Designing a nanobody against the RGS domain of mouse RGS18

The target is the RGS domain of mouse Regulator of G-protein signaling 18, and the binder is a nanobody (VHH).

Target sequence: SFDKLLSHRDGVDAFTRFLKTEFSEENIEFWVACEDFKKCKEPQQIILKAKAIYEKFIQNDAPKEVNIDFHTKEVIAKSIAQPTLHSFDTAQSRVYQLMEHDSYKRFLKSETYLHLI

Starting nanobody: ELQLVESGGGLVQAGGSLTVSCAASGRTISNSRAAWSRQAPGKERELVAGIKKNNRIKYADTVKGRFTISRDNAKNTLYLQMNSLKPEDTAMYYCAAAAFDPEYGYFYKWYWGQGTQVTVSG

The predicted pose of the binder on its target:
């Protein structure tokens, strides 16, 4: 399953390599960054990391801008001054669903996947 | 539904030039992320060039300086100009573009063309 693939470092690495061939690796990079972000304990660290994720993946013309809807990005933009550990949950879920319904299906047929198993 | 049709492939001698085209229909790709990928026999598909909606461009190191990606918004067409071609560039070349999936509403899906063959003889 997609969830099981992402629970292993080798699985994430293989899927990342596959997404690079589809010019869409920011999707998995964002998902991983959000997983790491949710491990933050310190309020100042939460603020700093949320801002970094926003600037890298979410804001318009970000260097690794993810392909999600405008409304989801707007909600994040309005919350970034006082973020919580949940600030990216909706975006993370949508990027997960995008990967699961599209890229993952092609990945399962790829040489990269066949060499992993 | 977005459909992508590549054309312009063919046989060319090493050192030569060729332009391949990708005509999009059903939807506009003018504000979409788009890319050219290629797959040689016995090899995995690799990204050749990509262009983002903000017109940021990425090239594979193996083609940088020789290939140019562009798009014509009026013709809804993506191009790849290939110069200084080498036998190693021989591959099936695929066009891809991201478009909003109307069924799911929340994310962009990659659509792929059928490919056009480029063969470089040395």
């Amino acid at each position: 399953s997609f969830d099981k693939l992402l629970s292993h470092r080798d699985g994430v690495d293989a899927f990342t390599r596959f997404l690079k061939t589809e010019f869409s690796e920011e999707n998995i990079e964002f998902w991983v960054a959000c997983e790491d972000f949710k491990k933050c304990k310190e309020p100042q660290q939460i603020i700093l990391k949320a801002k970094a994720i926003y600037e890298k993946f979410i804001q318009n013309d970000a260097p690794k801008e993810v392909n999600i809807d405008f409304h989801t990005k707007e909600v994040i933009a309005k919350s970034i001054a006082q973020p919580t550990l949940h600030s990216f949950d909706t975006a993370q879920s949508r990027v997960y669903q995008l990967m699961e319904h599209d890229s993952y299906k092609r990945f399962l047929k790829s040489e990269t996947y066949l060499h992993l198993i | 539904e977005l459909q992508l049709v590549e054309s312009g492939g063919g046989l060319v001698q090493a050192g030569g030039s060729l332009t391949v085209s990708c005509a999009a229909s059903g939807r506009t790709i003018s504000n979409s992320r788009a890319a050219w990928s290629r797959q040689a026999p016995g090899k995995e598909r690799e990204l050749v060039a990509g262009i983002k909606k903000n017109n940021r461009i990425k090239y594979a190191d193996t083609v940088k300086g020789r290939f140019t990606i562009s798009r014509d918004n009026a013709k809804n067409t993506l191009y790849l100009q290939m110069n200084s071609l080498k036998p190693e560039d021989t591959a099936m070349y695929y066009c891809a573009a991201a478009a909003f999936d109307p069924e799911y509403g929340y994310f962009y899906k990659w659509y792929w063309g059928q490919g056009t063959q480029v063969t470089v003889s040395g």

The site includes the target's loop residue F23, its acidic neighbours E22, E25 and E26, a loop around P63 and N67, and a helical stretch around R94 and L98. Numbering runs sequentially along each chain, without an antibody scheme. All structures and binding outcomes here are computed rather than measured. Each mutant is built on, and compared with, the working design: the best so far, initially the starting nanobody.

1. Is the Y108L/K109R/W110L mutant a weaker or stronger partner for the target? Result: Weaker, the prediction suggests. In the starting CDR3, Y108 rests against the target's N67, K109 grazes its D102, and W110 lies against its F23 while hydrogen-bonding to its E22 backbone. Leucine's side chain cannot make that bond, but the mutant has no reliable modelled placement, so the cause stays uncertain.

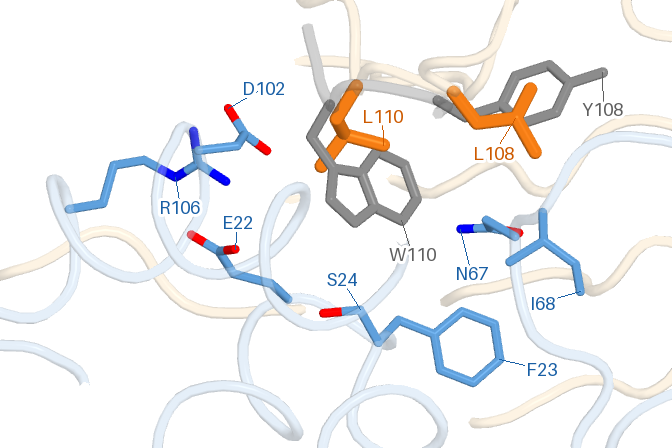
Y108L and W110L near target E22, F23 and N67, with old side chains gray, new ones orange and target residues blue. These views use one predicted model apiece and draw its polar contacts as dashes; the text counts only contacts that most of the models share.

2. How would you characterise the binding outcome of K53H/N54F/Y106H? Result: Impaired binding is predicted. Beforehand, K53 and N54 in CDR2 only brush target E65 and D61, while Y106 in CDR3 leans on target R94. Losing a positive charge and adding a hydrophobic ring may suit that acidic loop poorly, though no dependable complex emerges to confirm it.

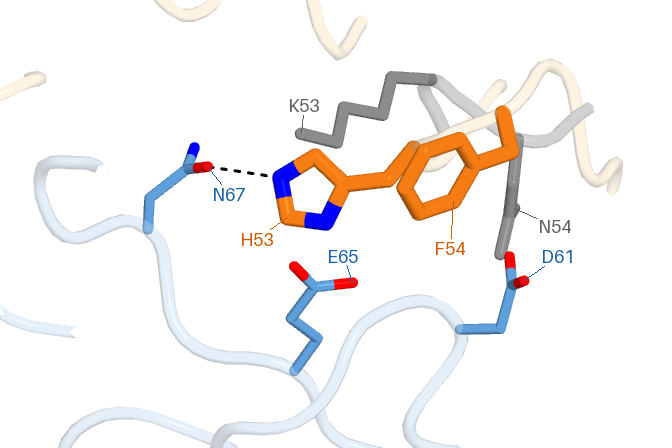
K53H and N54F beside target D61, E65 and N67.

3. Does R33T/G50W/F107V make this a better or a worse binder? Result: A worse binder, as modelled. R33 in CDR1 starts with a salt bridge to target E26 and hydrogen bonds to the target's F23 and E65 backbones. G50 in CDR2 just reaches target F23, and F107 in CDR3 meets target L98. Tryptophan could crowd F23, but the mutant's position is too uncertain to tell.

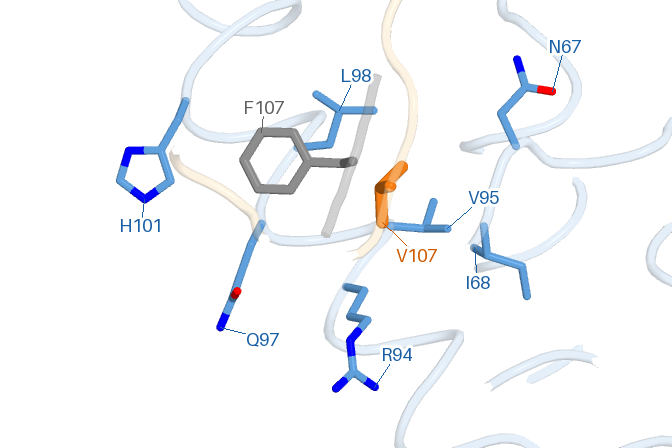
F107V with target R94, Q97, L98 and H101.

4. Would R33N/W110R likely compromise the binder's hold on the target? Result: Unlikely; the hold is predicted to tighten, and this becomes the working design. N33 gives up arginine's salt bridge and backbone bonds, only skimming target E26. R110 preserves the bond to the target's E22 backbone and lies against its E22 and R106 instead of F23. The binder's K52 also gains a bond to the target's F23 backbone. Arginine may suit acidic E22 despite the nearby positive R106, but neither replacement is tested alone.

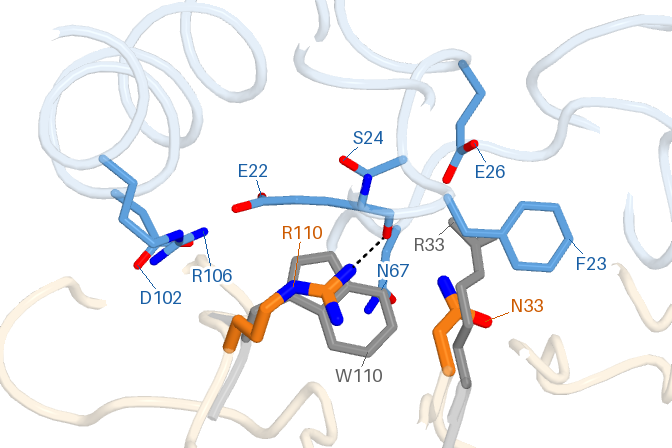
W110R and R33N among target E22, F23, E26 and R106.

5. Would you keep the K52R/K58H/A98Q mutant or drop it? Result: Keep it; computed binding improves, making it the working design. In CDR2, R52 trades lysine's bond to the target's F23 backbone for an added salt bridge to target E25, retaining the one to E26 while approaching the target's positive K64. Both R52 and H58 stay against F23. In CDR3, Q98 hydrogen-bonds to target N67, where alanine had no lasting contact. Elsewhere, binder A35 settles against F23 and binder N54 bonds to the target's D61 backbone. This wider polar network plausibly explains the gain.

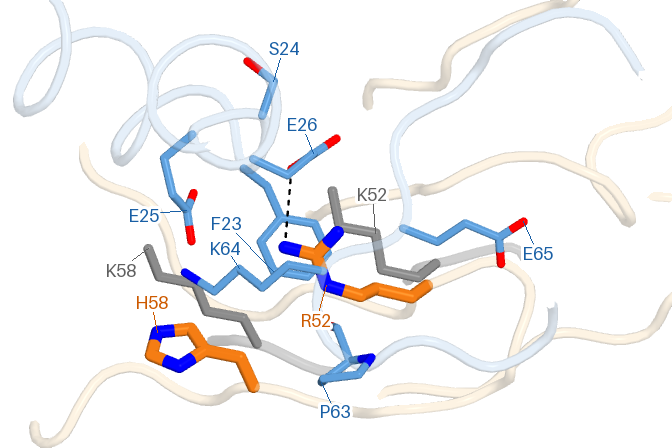
K52R and K58H with target F23, E25, E26 and K64.

6. Does Y104S/Y106G/K109I give a weaker or stronger partner? Result: Apparently neither, by prediction, so the working design stands. Within CDR3, S104 picks up contact with target H101 as G106 loses it, and I109 sits more closely against target D102 than lysine did. Binder R52 gains contacts with target K64 and E65, while binder N54 loses target D61. Gains and losses may cancel.

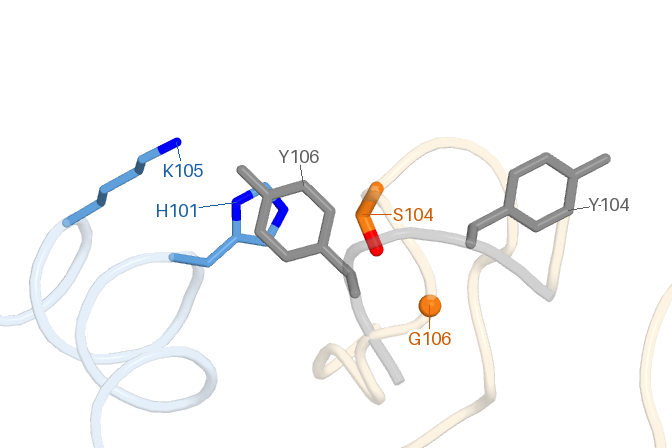
Y106G and Y104S near target H101 and K105.

7. What is the binding outcome of A99G/F107L/K109I? Result: Improved binding is predicted, and these replacements join the working design. Where F107 rested on target R94, L107 nestles against target Q97, L98 and H101, and binder Y106 takes up R94. I109 again meets target D102, position 99 still has no stable contact, and binder R110 stops resting on target R106. Leucine may fit this helical surface better, although the credit belongs to the set.

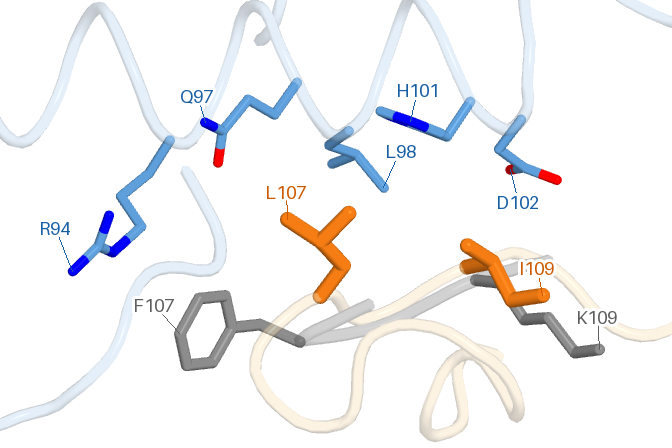
F107L and K109I against target R94, Q97, L98, H101 and D102.

8. Would you judge I57L/Y104L/Y106G a better or a worse binder? Result: A worse binder, computationally. Position 57 in CDR2 has no steady partner either way, L104 keeps tyrosine's contact with target H101, and G106 lets go of target R94. Binder K53 also stops lying against target E65. These losses might matter, but Y106G was also in the neutral sixth mutant, so it cannot simply take the blame.

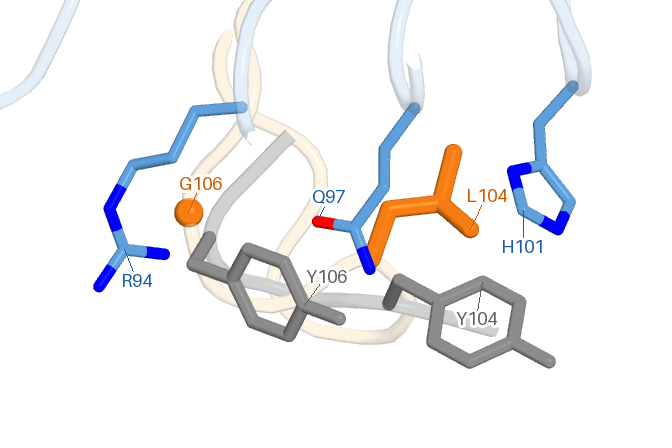
Y104L and Y106G beside target R94, Q97 and H101.

9. Is Y104S/Y106G/I109T likely to loosen the binder's hold? Result: Unlikely; the predicted hold stays about the same, and the working design is retained. S104 still meets target H101, T109 still meets target D102, and G106 only grazes target R94. Binder R52 picks up a salt bridge to target E25, while binder Y108 loses target N67. The large rings at 104 and 106 seem dispensable in this combination.

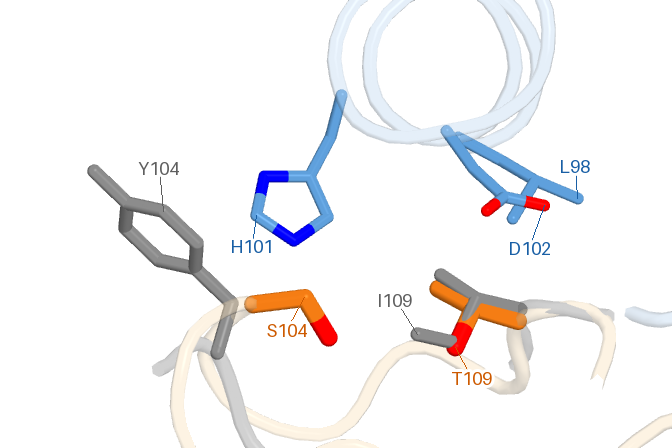
I109T and Y104S with target L98, H101 and D102.

10. Should N33H/A34L/R52N be kept or dropped? Result: Drop it; predicted binding suffers greatly. In the working design, N33 and R52 both touch target F23 and engage target E26, by hydrogen bond and salt bridge respectively. R52 also bonds to the target's E65 backbone, whereas A34 in CDR1 hardly reaches F23. The mutant cannot be placed with confidence. Asparagine lacks arginine's reach and charge, a plausible cause, though the bulkier CDR1 residues may contribute.

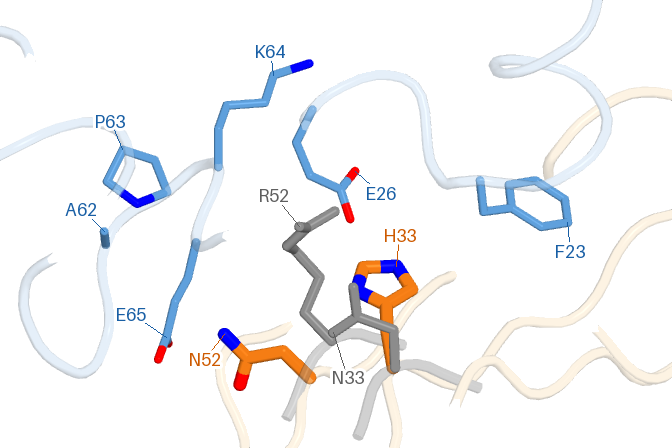
R52N and N33H near target F23, E26, K64 and E65.

11. Is the N55G/P102L mutant a weaker or stronger partner? Result: Weaker, it appears from the prediction. Neither position 55 in CDR2 nor 102 in CDR3 consistently touches the target, before or after, so direct contacts do not explain this. Adding glycine and removing proline may loosen the loops, which would fit binder N33 slipping off target F23 and binder N54 losing its bond to the target's A62 backbone.

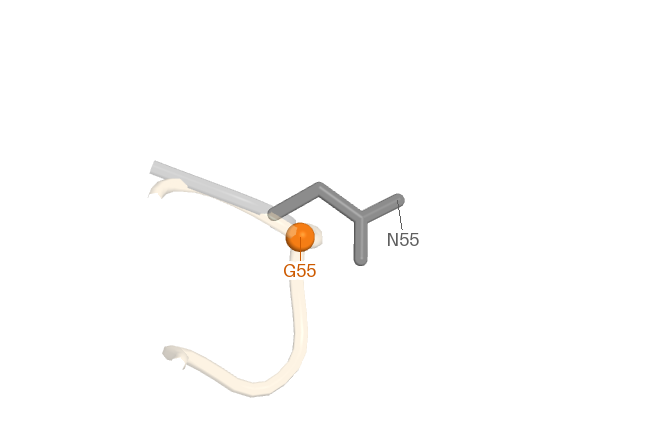
N55G, with no target residue close enough to be drawn.

12. How would you describe binding after N33D/Q98R/R110T? Result: Essentially unchanged in the model, so the working design stays. D33 puts a negative charge beside target E26 in place of a hydrogen bond. T110 loses target E22 but keeps its own backbone's bond to target D102. Meanwhile R98 bonds to the target's E22 and F23 backbones, where glutamine only brushed target N67, perhaps compensating for those losses.

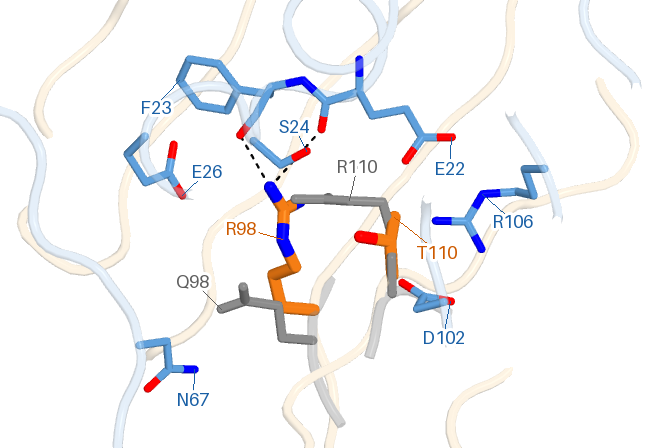
R110T and Q98R among target E22, F23, N67 and D102.

13. Could you assess whether Y106G/I109T/R110T makes a better or a worse binder? Result: Neither; predicted binding stays comparable, and nothing is carried forward. G106 leaves target R94, T109 touches target L98 as well as D102, and T110 again loses target E22 while retaining the backbone bond to D102. New hydrogen bonds from the binder's framework, S37 to target T21 and E44 to target T112, may offset the losses.

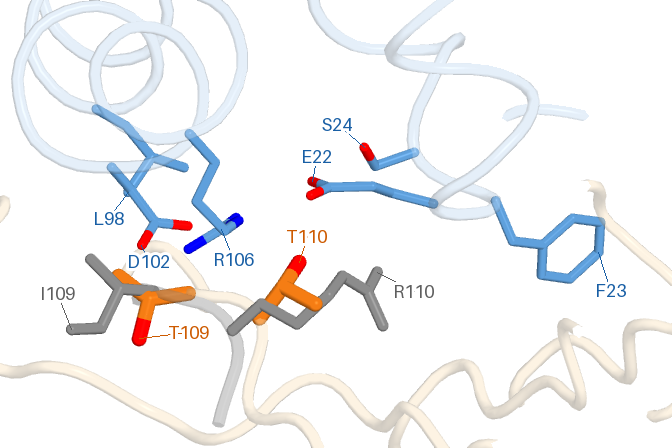
R110T and I109T with target E22, L98, D102 and R106.

14. Would A35V/R52F likely compromise the hold on the target? Result: Yes, and severely, according to the prediction. A35 in CDR1 and R52 both lie against target F23 beforehand, and no trustworthy arrangement emerges afterwards. Valine adds bulk there, while phenylalanine can supply neither arginine's salt bridge to target E26 nor its bond to the target's E65 backbone. That polar loss is a plausible cause.

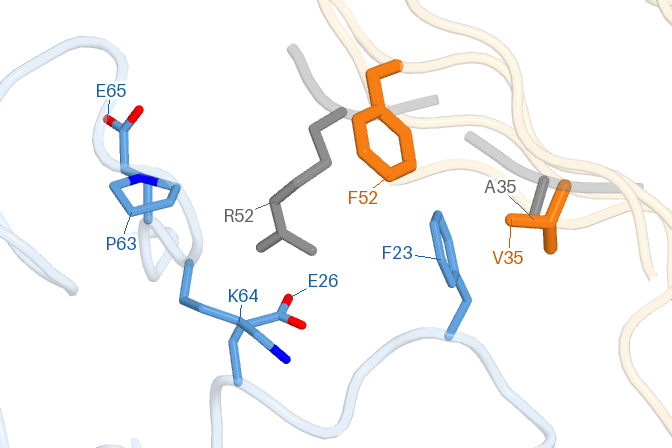
R52F and A35V beside target F23, E26, K64 and E65.

15. Would you keep or drop H58Y/Y104H/Y106S? Result: Either way; computed binding hardly shifts, and the working design remains. Y58 rests on target F23 as histidine did, suggesting that either ring serves. H104 leaves target H101 and skims target K105, while S106 exchanges tyrosine's packing against target R94 for a hydrogen bond through its own backbone.

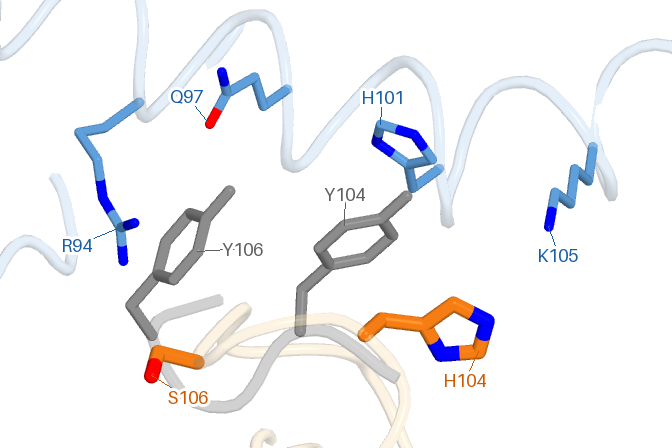
Y106S and Y104H near target R94, H101 and K105.

16. Is A35V/R110H a weaker or stronger partner for the target? Result: Apparently neither, as computed, so it is not adopted. V35 maintains alanine's contact with target F23. H110 loses target E22, but keeps the backbone bond to target D102 and adds a side-chain bond to it. Since valine is tolerated here, R52F is the likelier cause of the fourteenth mutant's large decline.

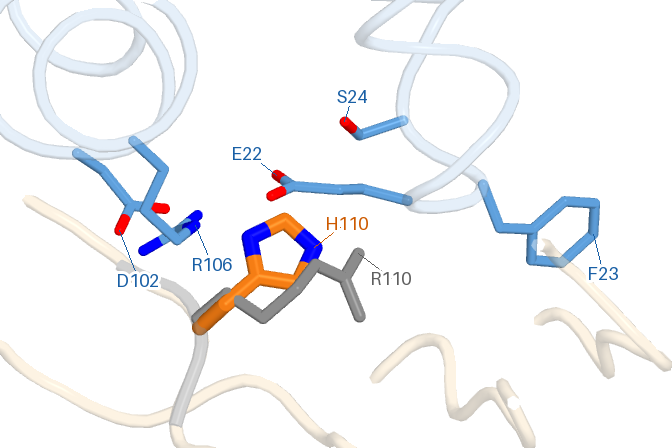
R110H with target E22, F23, D102 and R106.

The best design overall is the seventh mutant, carrying R33N/K52R/K58H/A98Q/A99G/F107L/K109I/W110R. It is predicted to bind far better than the start, with moderate confidence in its modelled interface.

Final nanobody: ELQLVESGGGLVQAGGSLTVSCAASGRTISNSNAAWSRQAPGKERELVAGIRKNNRIHYADTVKGRFTISRDNAKNTLYLQMNSLKPEDTAMYYCAAQGFDPEYGYLYIRYWGQGTQVTVSG

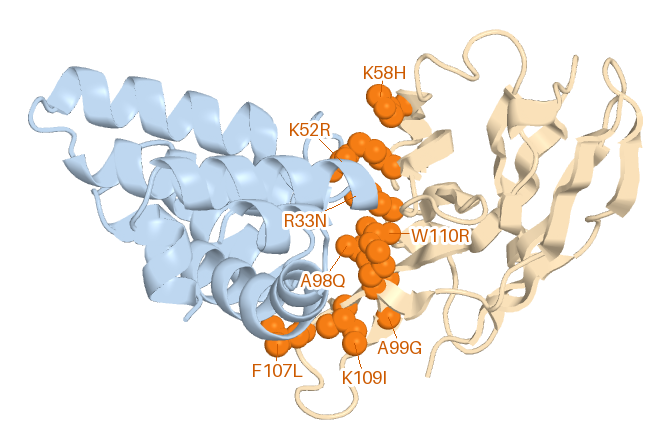
The whole final complex, with the target pale blue, the binder pale orange and side chains that differ from the start as orange spheres.

What does this target want from a binder? The predictions favor surrounding its F23 with the binder's N33, A35, L47, R52 and H58, while offering polar partners to the acidic residues nearby. A long, positive side chain at binder position 52 looks most important, since arginine reaches both target E26 and the E65 backbone. A small hydrophobic residue suits position 35, and a ring suits 58. The binder's positive K53 and polar N54 complement the target loop from D61 to E65.

In CDR3, the predictions favor a combination with leucine at 107, against target Q97, L98 and H101, and isoleucine or threonine at 109, against target D102. Position 110 accepts arginine, threonine or histidine in the combinations tried, each keeping a backbone bond to D102. Positions 104 and 106 often tolerate smaller residues.

The predictions weigh most heavily against combinations that put a short neutral or aromatic residue at 52. They also disfavor I57L/Y104L/Y106G and N55G/P102L, the latter a reminder that loop residues can matter without touching the target. Because every mutant combines replacements, these preferences for individual positions remain inferences.